# Residue swaps in a three-helix minibinder against a DinB-like domain

The target is a bacterial DinB-like domain-containing protein, and the binder is an 83-residue minibinder.

Target sequence: MTPESLVEELRASKEYFDRSSRCLQEEHSKFAPAEGMYTVAQQVAHAAQAVEWCVEGAFRPEGFDMDMEKAHAEVTRVTSLAEARAWMDRAYAKSMERIGSSTMEELQQRLPPGPVMGAVPRAAVVAAICEHTAHHRGALAVYSRLCGLKPPMPYMETEAG

Starting binder sequence: GKKLLKIRRARYELVKKELRDKFSDIFEENPEIIFEELETDDPNVVVAEQKDIIDVFSIISEKTEGNISAQISLASIALDMLQ

Structure prediction before any mutation:
């Protein structure tokens, strides 16, 4: 395990998310399968926020921000898929930069006790990010099908017909 | 309205179930870990219920310190609370 290999894991996670969800367009931004569920734009915004939450929690002295109501309010204000995608792009770029600029000594330091990620290496946050992004990638594949779209398989480009 | 409150509270019940299922040994060994049952239509109950759940996260986190798989599971369940 190296900082470069962790950055590559983040890069691949983002690629798979983008490929699988790209069939959703701005016109789908406000679609939700049922009342009380996040919209398409909010699902992407939540995924973006979670990436930032994980990296910030792993590196800041205060640890993970457990103010869930603030987090929910930030996501629910998002109404544009383009805005949410811009957030996801920035969140991944910041995460890749933060991980890529770290030494392995820093990444192997154990996080302090807390409600999440207590006493595990800082590097473990990359697995949390990738797992959570894949979870929402799967949710957005279902959203896509409910909108009458066929999401591409995430792991490789489909050949032009 | 009342339908959105019911959906949010049902989400929290799923989170509680996820915690009990994933960490059943911890709950069996520590019967004092309980979730308060708040029966009300008051929207503020969501805030109080969230705080009770986070306290349980803290207890489970202490009992699984350094266990990478357990801590990733806790973080993933915490992220489920946002929906």
């Amino acid at each position: 395990m190296t900082p470069e290999s962790l950055v590559e894991e983040l890069r691949a996670s983002k690629e798979y998310f983008d490929r699988s969800s790209r069939c959703l367009q701005e016109e789908h931004s406000k679609f939700a399968p049922a009342e009380g569920m996040y919209t398409v734009a909010q699902q992407v915004a939540h995924a973006a926020q979670a990436v930032e939450w994980c990296v910030e929690g792993a590196f800041r002295p205060e640890g993970f921000d457990m103010d869930m109501e603030k987090a929910h309010a930030e996501v629910t204000r998002v109404t544009s898929l383009a805005e949410a995608r811009a957030w996801m792009d920035r969140a991944y770029a910041k995460s890749m930069e933060r991980i890529g600029s770290s030494t392995m000594e820093e990444l192997q330091q154990r996080l302090p006790p807390g409600p999440v990620m207590g006493a595990v290496p800082r590097a473990a946050v990359v697995a949390a990010i990738c797992e959570h992004t894949a979870h929402h990638r799967g949710a957005l594949a279902v959203y896509s099908r409910l909108c009458g779209l066929k999401p591409p398989m995430p792991y490789m480009e489909t050949e032009a017909g | 309205g009342k339908k959105l409150l019911k959906i949010r509270r049902a989400r929290y019940e799923l989170v509680k179930k996820e915690l009990r299922d994933k960490f059943s040994d911890i709950f069996e060994e520590n019967p004092e870990i309980i979730f308060e049952e708040l029966e009300t239509d008051d929207p503020n109950v969501v805030v109080a219920e969230q705080k009770d759940i986070i306290d349980v996260f803290s207890i489970i986190s202490e009992k699984t310190e350094g266990n990478i798989s357990a801590q990733i599971s806790l973080a993933s369940i915490a992220l489920d609370m946002l929906q």

No binding was measured here: the structures and the effects of every swap are computed by a structure prediction model.

The target site combines helices and loops. Its helices contribute H46, A50, W53, M68, E69, A71, H72, A128 and H132, among others; its loops contribute E35, Y38, F64, M66 and the run from G114 to V120. The surface is thus largely apolar, with acidic residues and histidines around it. The binder meets it with three helices and the loops between and after them.

Each mutant is compared with the template, meaning the best design so far. A mutant that improves on it becomes the next template.

## 1. Q to R at position 50, I to S at position 72

This mutant changes Q to R at position 50 in helix 2 and I to S at position 72 in helix 3. It is much less likely to bind, by the model, and the template stays. In the template, Q50 packs on the target's M68 and I72 on its M117. Neither new side chain is placed with confidence. Charge beside M68 and a small polar group beside M117 may both suit these apolar neighbors poorly, but the two effects cannot be separated here.

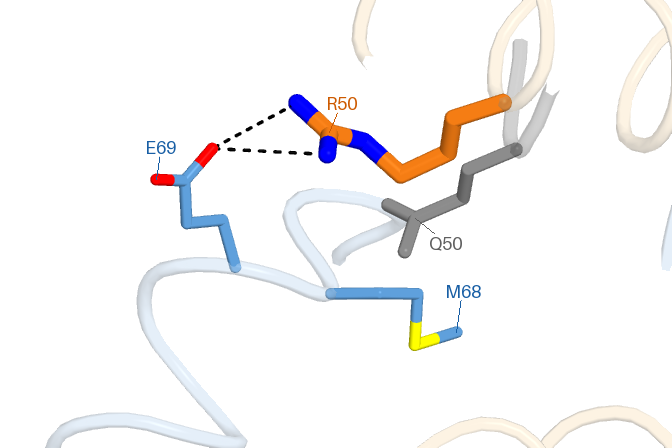
Close-up of Q to R at position 50, with the old side chain in gray, the new one in orange and target residues M68 and E69 in blue. Throughout, dashed lines are the polar contacts of just the one model drawn; a bond that most other predictions lack is treated as absent in the text.

## 2. F to M at position 57

Here F becomes M at position 57, in helix 2. Predicted affinity rises, and the mutant becomes the template. Both side chains only graze the target's P115 and V116, so the direct contact hardly changes. The gains lie nearby: I54 now packs on P115, while L74 and A75 reach V116. Perhaps the non-aromatic, more flexible M lets these neighbors settle closer.

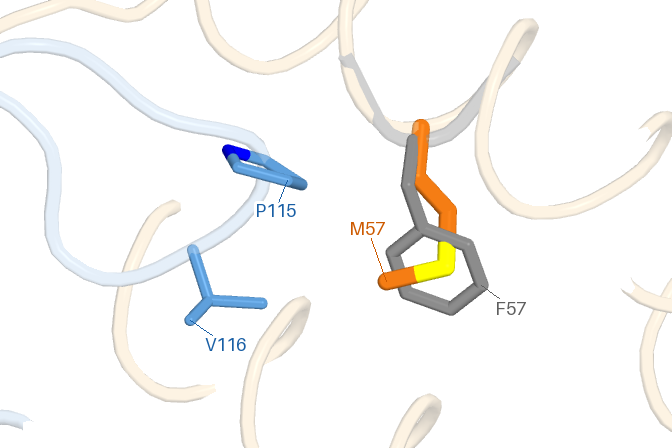
Close-up of F to M at position 57, with target residues P115 and V116.

## 3. L to V at position 79

The swap is L to V at position 79, in helix 3. The mutant is far inferior by the score, so it is not carried forward. V79 still packs on the target's A50, W53 and H132, as L79 does. Elsewhere, G66 loses its backbone hydrogen bond with G118, Q71 loses one to the backbone of M117, and L74 leaves V116. V is smaller than L and may fill the site less well, though the listed contacts alone do not account for so large a drop.

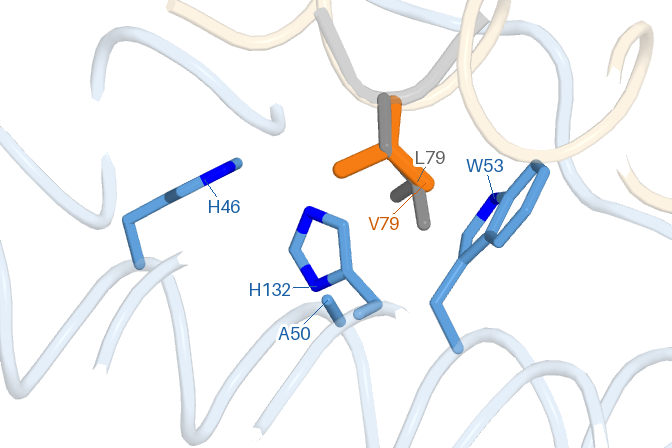
Close-up of L to V at position 79, with target residues H46, A50, W53 and H132.

## 4. I to A at position 72

This mutant carries I to A at position 72, in helix 3. Its predicted affinity is much lower, and the template is kept. I72 packs on the target's M117 and A128; A72 holds no steady contact with the target. A75 also leaves V116, and L82 loses a backbone hydrogen bond to H72. The likely reason is lost apolar bulk, which would also fit the poor showing of S at this position in mutant 1.

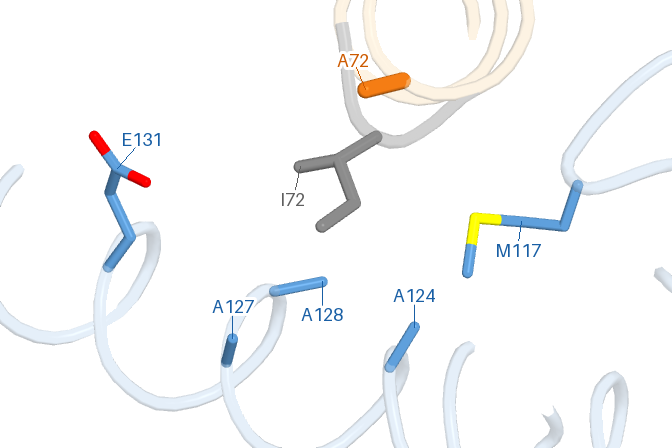
Close-up of I to A at position 72, with target residues M117, A124, A127, A128 and E131.

## 5. R to D at position 8, L to A at position 79

Two swaps come together: R to D at position 8 in helix 1, and L to A at position 79 in helix 3. By the model, the pair is less likely to bind, and the template stands. R8 forms a salt bridge with the target's E69 and packs on H72; D8 does neither, as expected when an acid faces an acid. A79 keeps W53 and H132 but loses A50, while its backbone bonds to H46. K3 moves from E35 to D67. The fall is milder than for V at position 79, so side-chain size alone does not rank these variants.

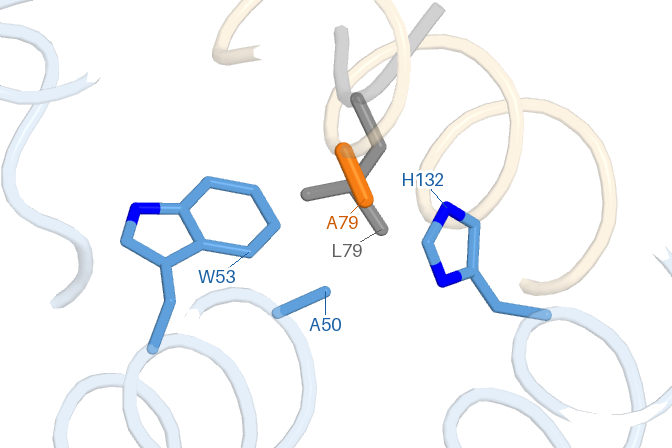
Close-up of L to A at position 79, with target residues A50, W53 and H132.

## 6. A to K at position 75

At position 75, in helix 3, A gives way to K. Predicted affinity falls sharply, leaving the template unchanged. A75 packs on the target's V116 and M117. K75 keeps M117, adds A128 and forms a salt bridge with E131, yet contacts elsewhere are lost: G66 with G118, I68 with P121 and L74 with V116. One new charge pair probably does not repay placing a charged chain in an apolar patch.

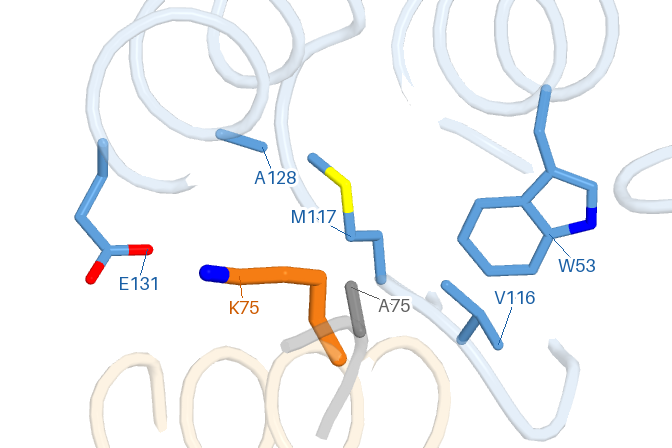
Close-up of A to K at position 75, with target residues W53, V116, M117, A128 and E131.

## 7. L to Y at position 74

Position 74, in helix 3, changes from L to Y. The mutant is inferior by a wide margin in the score, and the template remains. L74 packs on the target's V116, whereas the model finds no reliable placement for Y74. The larger, aromatic and partly polar side chain may simply not fit here.

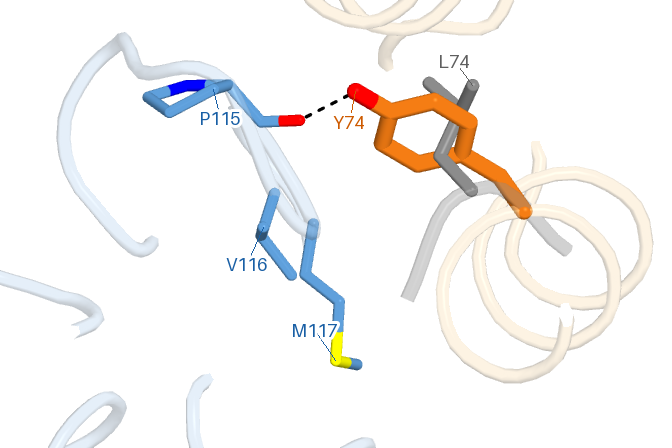
Close-up of L to Y at position 74, with target residues P115, V116 and M117.

## 8. S to N at position 61

In helix 2, S is replaced by N at position 61. This makes the design much less likely to bind, by the model, so the swap is dropped. The side chain of S61 hydrogen-bonds to the backbone of the target's G114 and packs on P115. N61 has no dependable pose. N can also hydrogen-bond, so its larger size is the likelier problem.

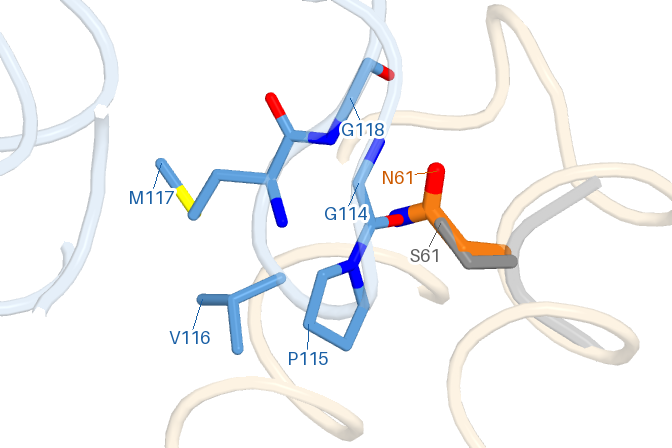
Close-up of S to N at position 61, with target residues G114, P115, V116, M117 and G118.

## 9. S to Q at position 58

This mutant has S to Q at position 58, in helix 2. It is superior by the score and becomes the new template. S58 only brushes the target's P115, while Q58 packs on both G114 and P115. The longer side chain probably covers more of this loop without bringing in a charge.

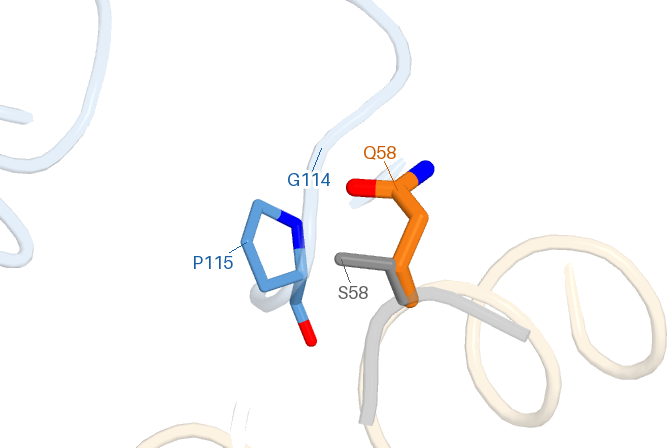
Close-up of S to Q at position 58, with target residues G114 and P115.

## 10. I to A at position 68

Position 68, at the start of helix 3, goes from I to A. Predicted affinity is far lower, and the template does not change. I68 packs on the target's V120 and P121; A68 keeps only a slight touch on V120. Losing apolar bulk beside two apolar residues is a plausible cause.

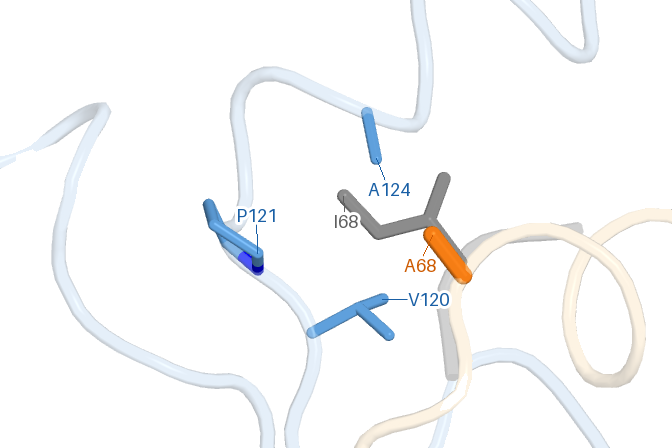
Close-up of I to A at position 68, with target residues V120, P121 and A124.

## 11. M to R at position 81

M is exchanged for R at position 81, in helix 3. Predicted affinity is essentially unchanged, and the template is retained. M81 touches the target's M68 only lightly, and R81 makes no lasting contact. Around it, V47 gains E69, and D80 and Q83 gain hydrogen bonds to H46, while L82 loses its backbone bond to Y38 and its packing on A71. These gains and losses may roughly cancel.

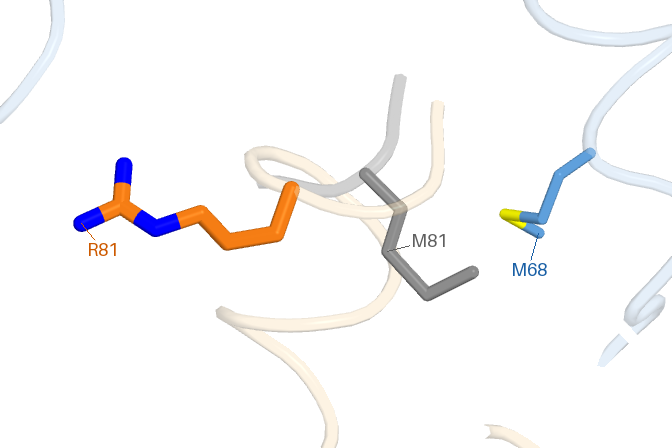
Close-up of M to R at position 81, with target residue M68.

## 12. E to P at position 65, A to L at position 75

This mutant joins E to P at position 65, in the loop before helix 3, with A to L at position 75, in helix 3. It is more likely to bind, by the model, and both swaps enter the template. P65 only skims the target's G118 and A119, where E65 packs on A119. L75 packs on W53 and F64 as well as V116 and M117. I72, however, gives up M117 and A128. Larger apolar contact at position 75 is a reasonable explanation, but the share owed to P65 is unknown.

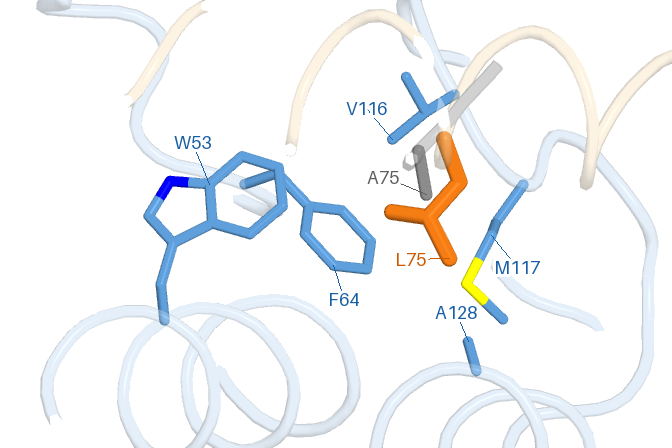
Close-up of A to L at position 75, with target residues W53, F64, V116, M117 and A128.

## 13. D to S at position 21

The swap is D to S at position 21, in helix 1. By the score the mutant is neither superior nor inferior, and the template carries on. Neither side chain has a steady contact with the target, which fits the flat result.

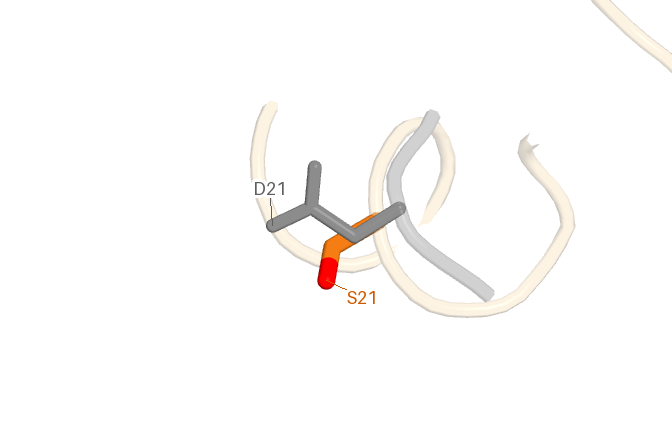
Close-up of D to S at position 21, where no target residue is close enough to be drawn.

## 14. L to E at position 38, L to P at position 82

Two leucines change: L to E at position 38, in the loop between helices 1 and 2, and L to P at position 82, near the end of helix 3. Predicted affinity drops steeply, and the template is kept. L38 has no steady target contact; L82 packs on the target's W53, M68 and A71. Neither replacement is confidently placed. Which swap does the harm cannot be told from this pair.

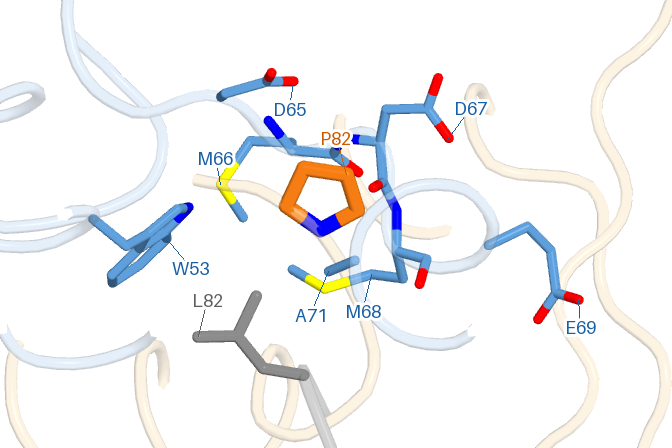
Close-up of L to P at position 82, the variant laid onto the earlier design's pose, with target residues W53, D65, M66, D67, M68, E69 and A71.

## 15. L to M at position 4

In helix 1, L becomes M at position 4. The mutant is much less likely to bind, by the model, and is set aside. L4 has no steady target contact, and M4 merely grazes E69. Nearby, K3 trades its salt bridge with E35 for one with D67, and R8 loses both E69 and H72. The two side chains are similarly apolar, and the contacts do not explain why so mild a swap costs so much.

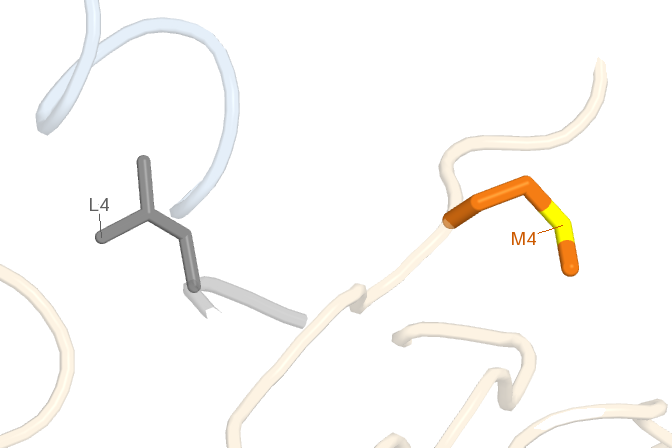
Close-up of L to M at position 4, the old binder laid onto the new pose, where no target residue is close enough to be drawn.

## 16. T to D at position 40, L to P at position 82

This mutant pairs T to D at position 40, in the loop between helices 1 and 2, with L to P at position 82. Predicted affinity holds level, so the template stays. Position 40 has no steady target contact before or after. P82 loses W53 but keeps M68 and A71, adds H72, and makes backbone hydrogen bonds to Y38 and H72; Q83 gives up its own backbone bonds to those two residues. The exchange looks roughly even.

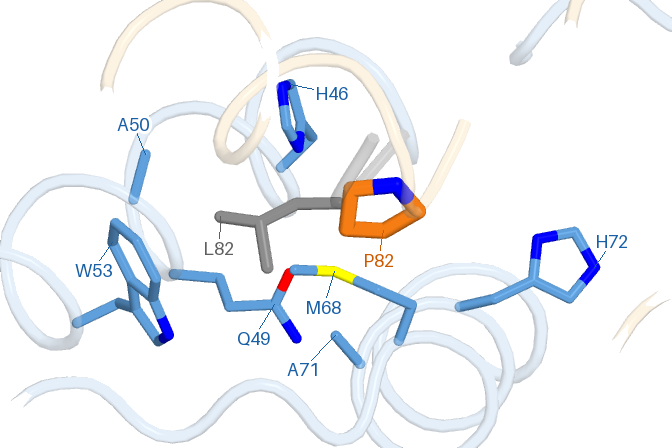
Close-up of L to P at position 82, with target residues H46, Q49, A50, W53, M68, A71 and H72.

## Final design

The best design is the template set by mutant 12, which carries M57, Q58, P65 and L75. It is much more likely to bind than the starting design, by the model, and its interface is predicted with confidence.

Final binder sequence: GKKLLKIRRARYELVKKELRDKFSDIFEENPEIIFEELETDDPNVVVAEQKDIIDVMQIISEKTPGNISAQISLLSIALDMLQ

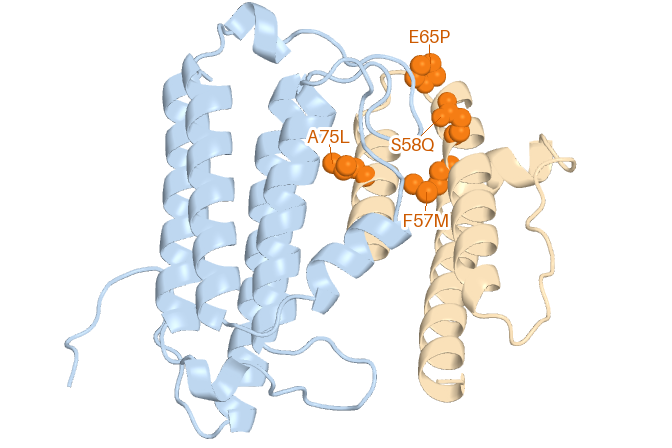
The whole final complex, target in pale blue and binder in pale orange, with the side chains that differ from the start as orange spheres.

## What this target wants from a binder

The predictions favor an apolar helix 3. L at position 75 faces W53, F64, V116 and M117, and does well where K does badly, although it arrived together with P65. L74 serves V116 better than Y, I68 serves V120 better than A, and L79 is preferred to V beside A50, W53 and H132. I at position 72 outperforms A, though that was tested before L75 took over much of the M117 contact.

On helix 2, the G114 and P115 loop favors Q at position 58 and the small, hydrogen-bonding S at position 61, with M preferred to F at position 57. Q71, never varied, hydrogen-bonds through its side chain to the backbone of M117 and G118, and seems worth keeping.

At the acidic edge, K3 pairs with E35 and R8 with E69. Basic residues suit these places by charge, but D at position 8 was tried only alongside a change at position 79, so the evidence is indirect.

Some positions look tolerant: 21 accepts S, and 81 accepts R. P at position 82 holds level in one pair and accompanies a large loss in another, so it remains unsettled. L4 is best left alone, for reasons the contacts do not show.

What the predictions advise against is trimming apolar side chains in helix 3, placing charge at position 75, and adding bulk at positions 61 and 74.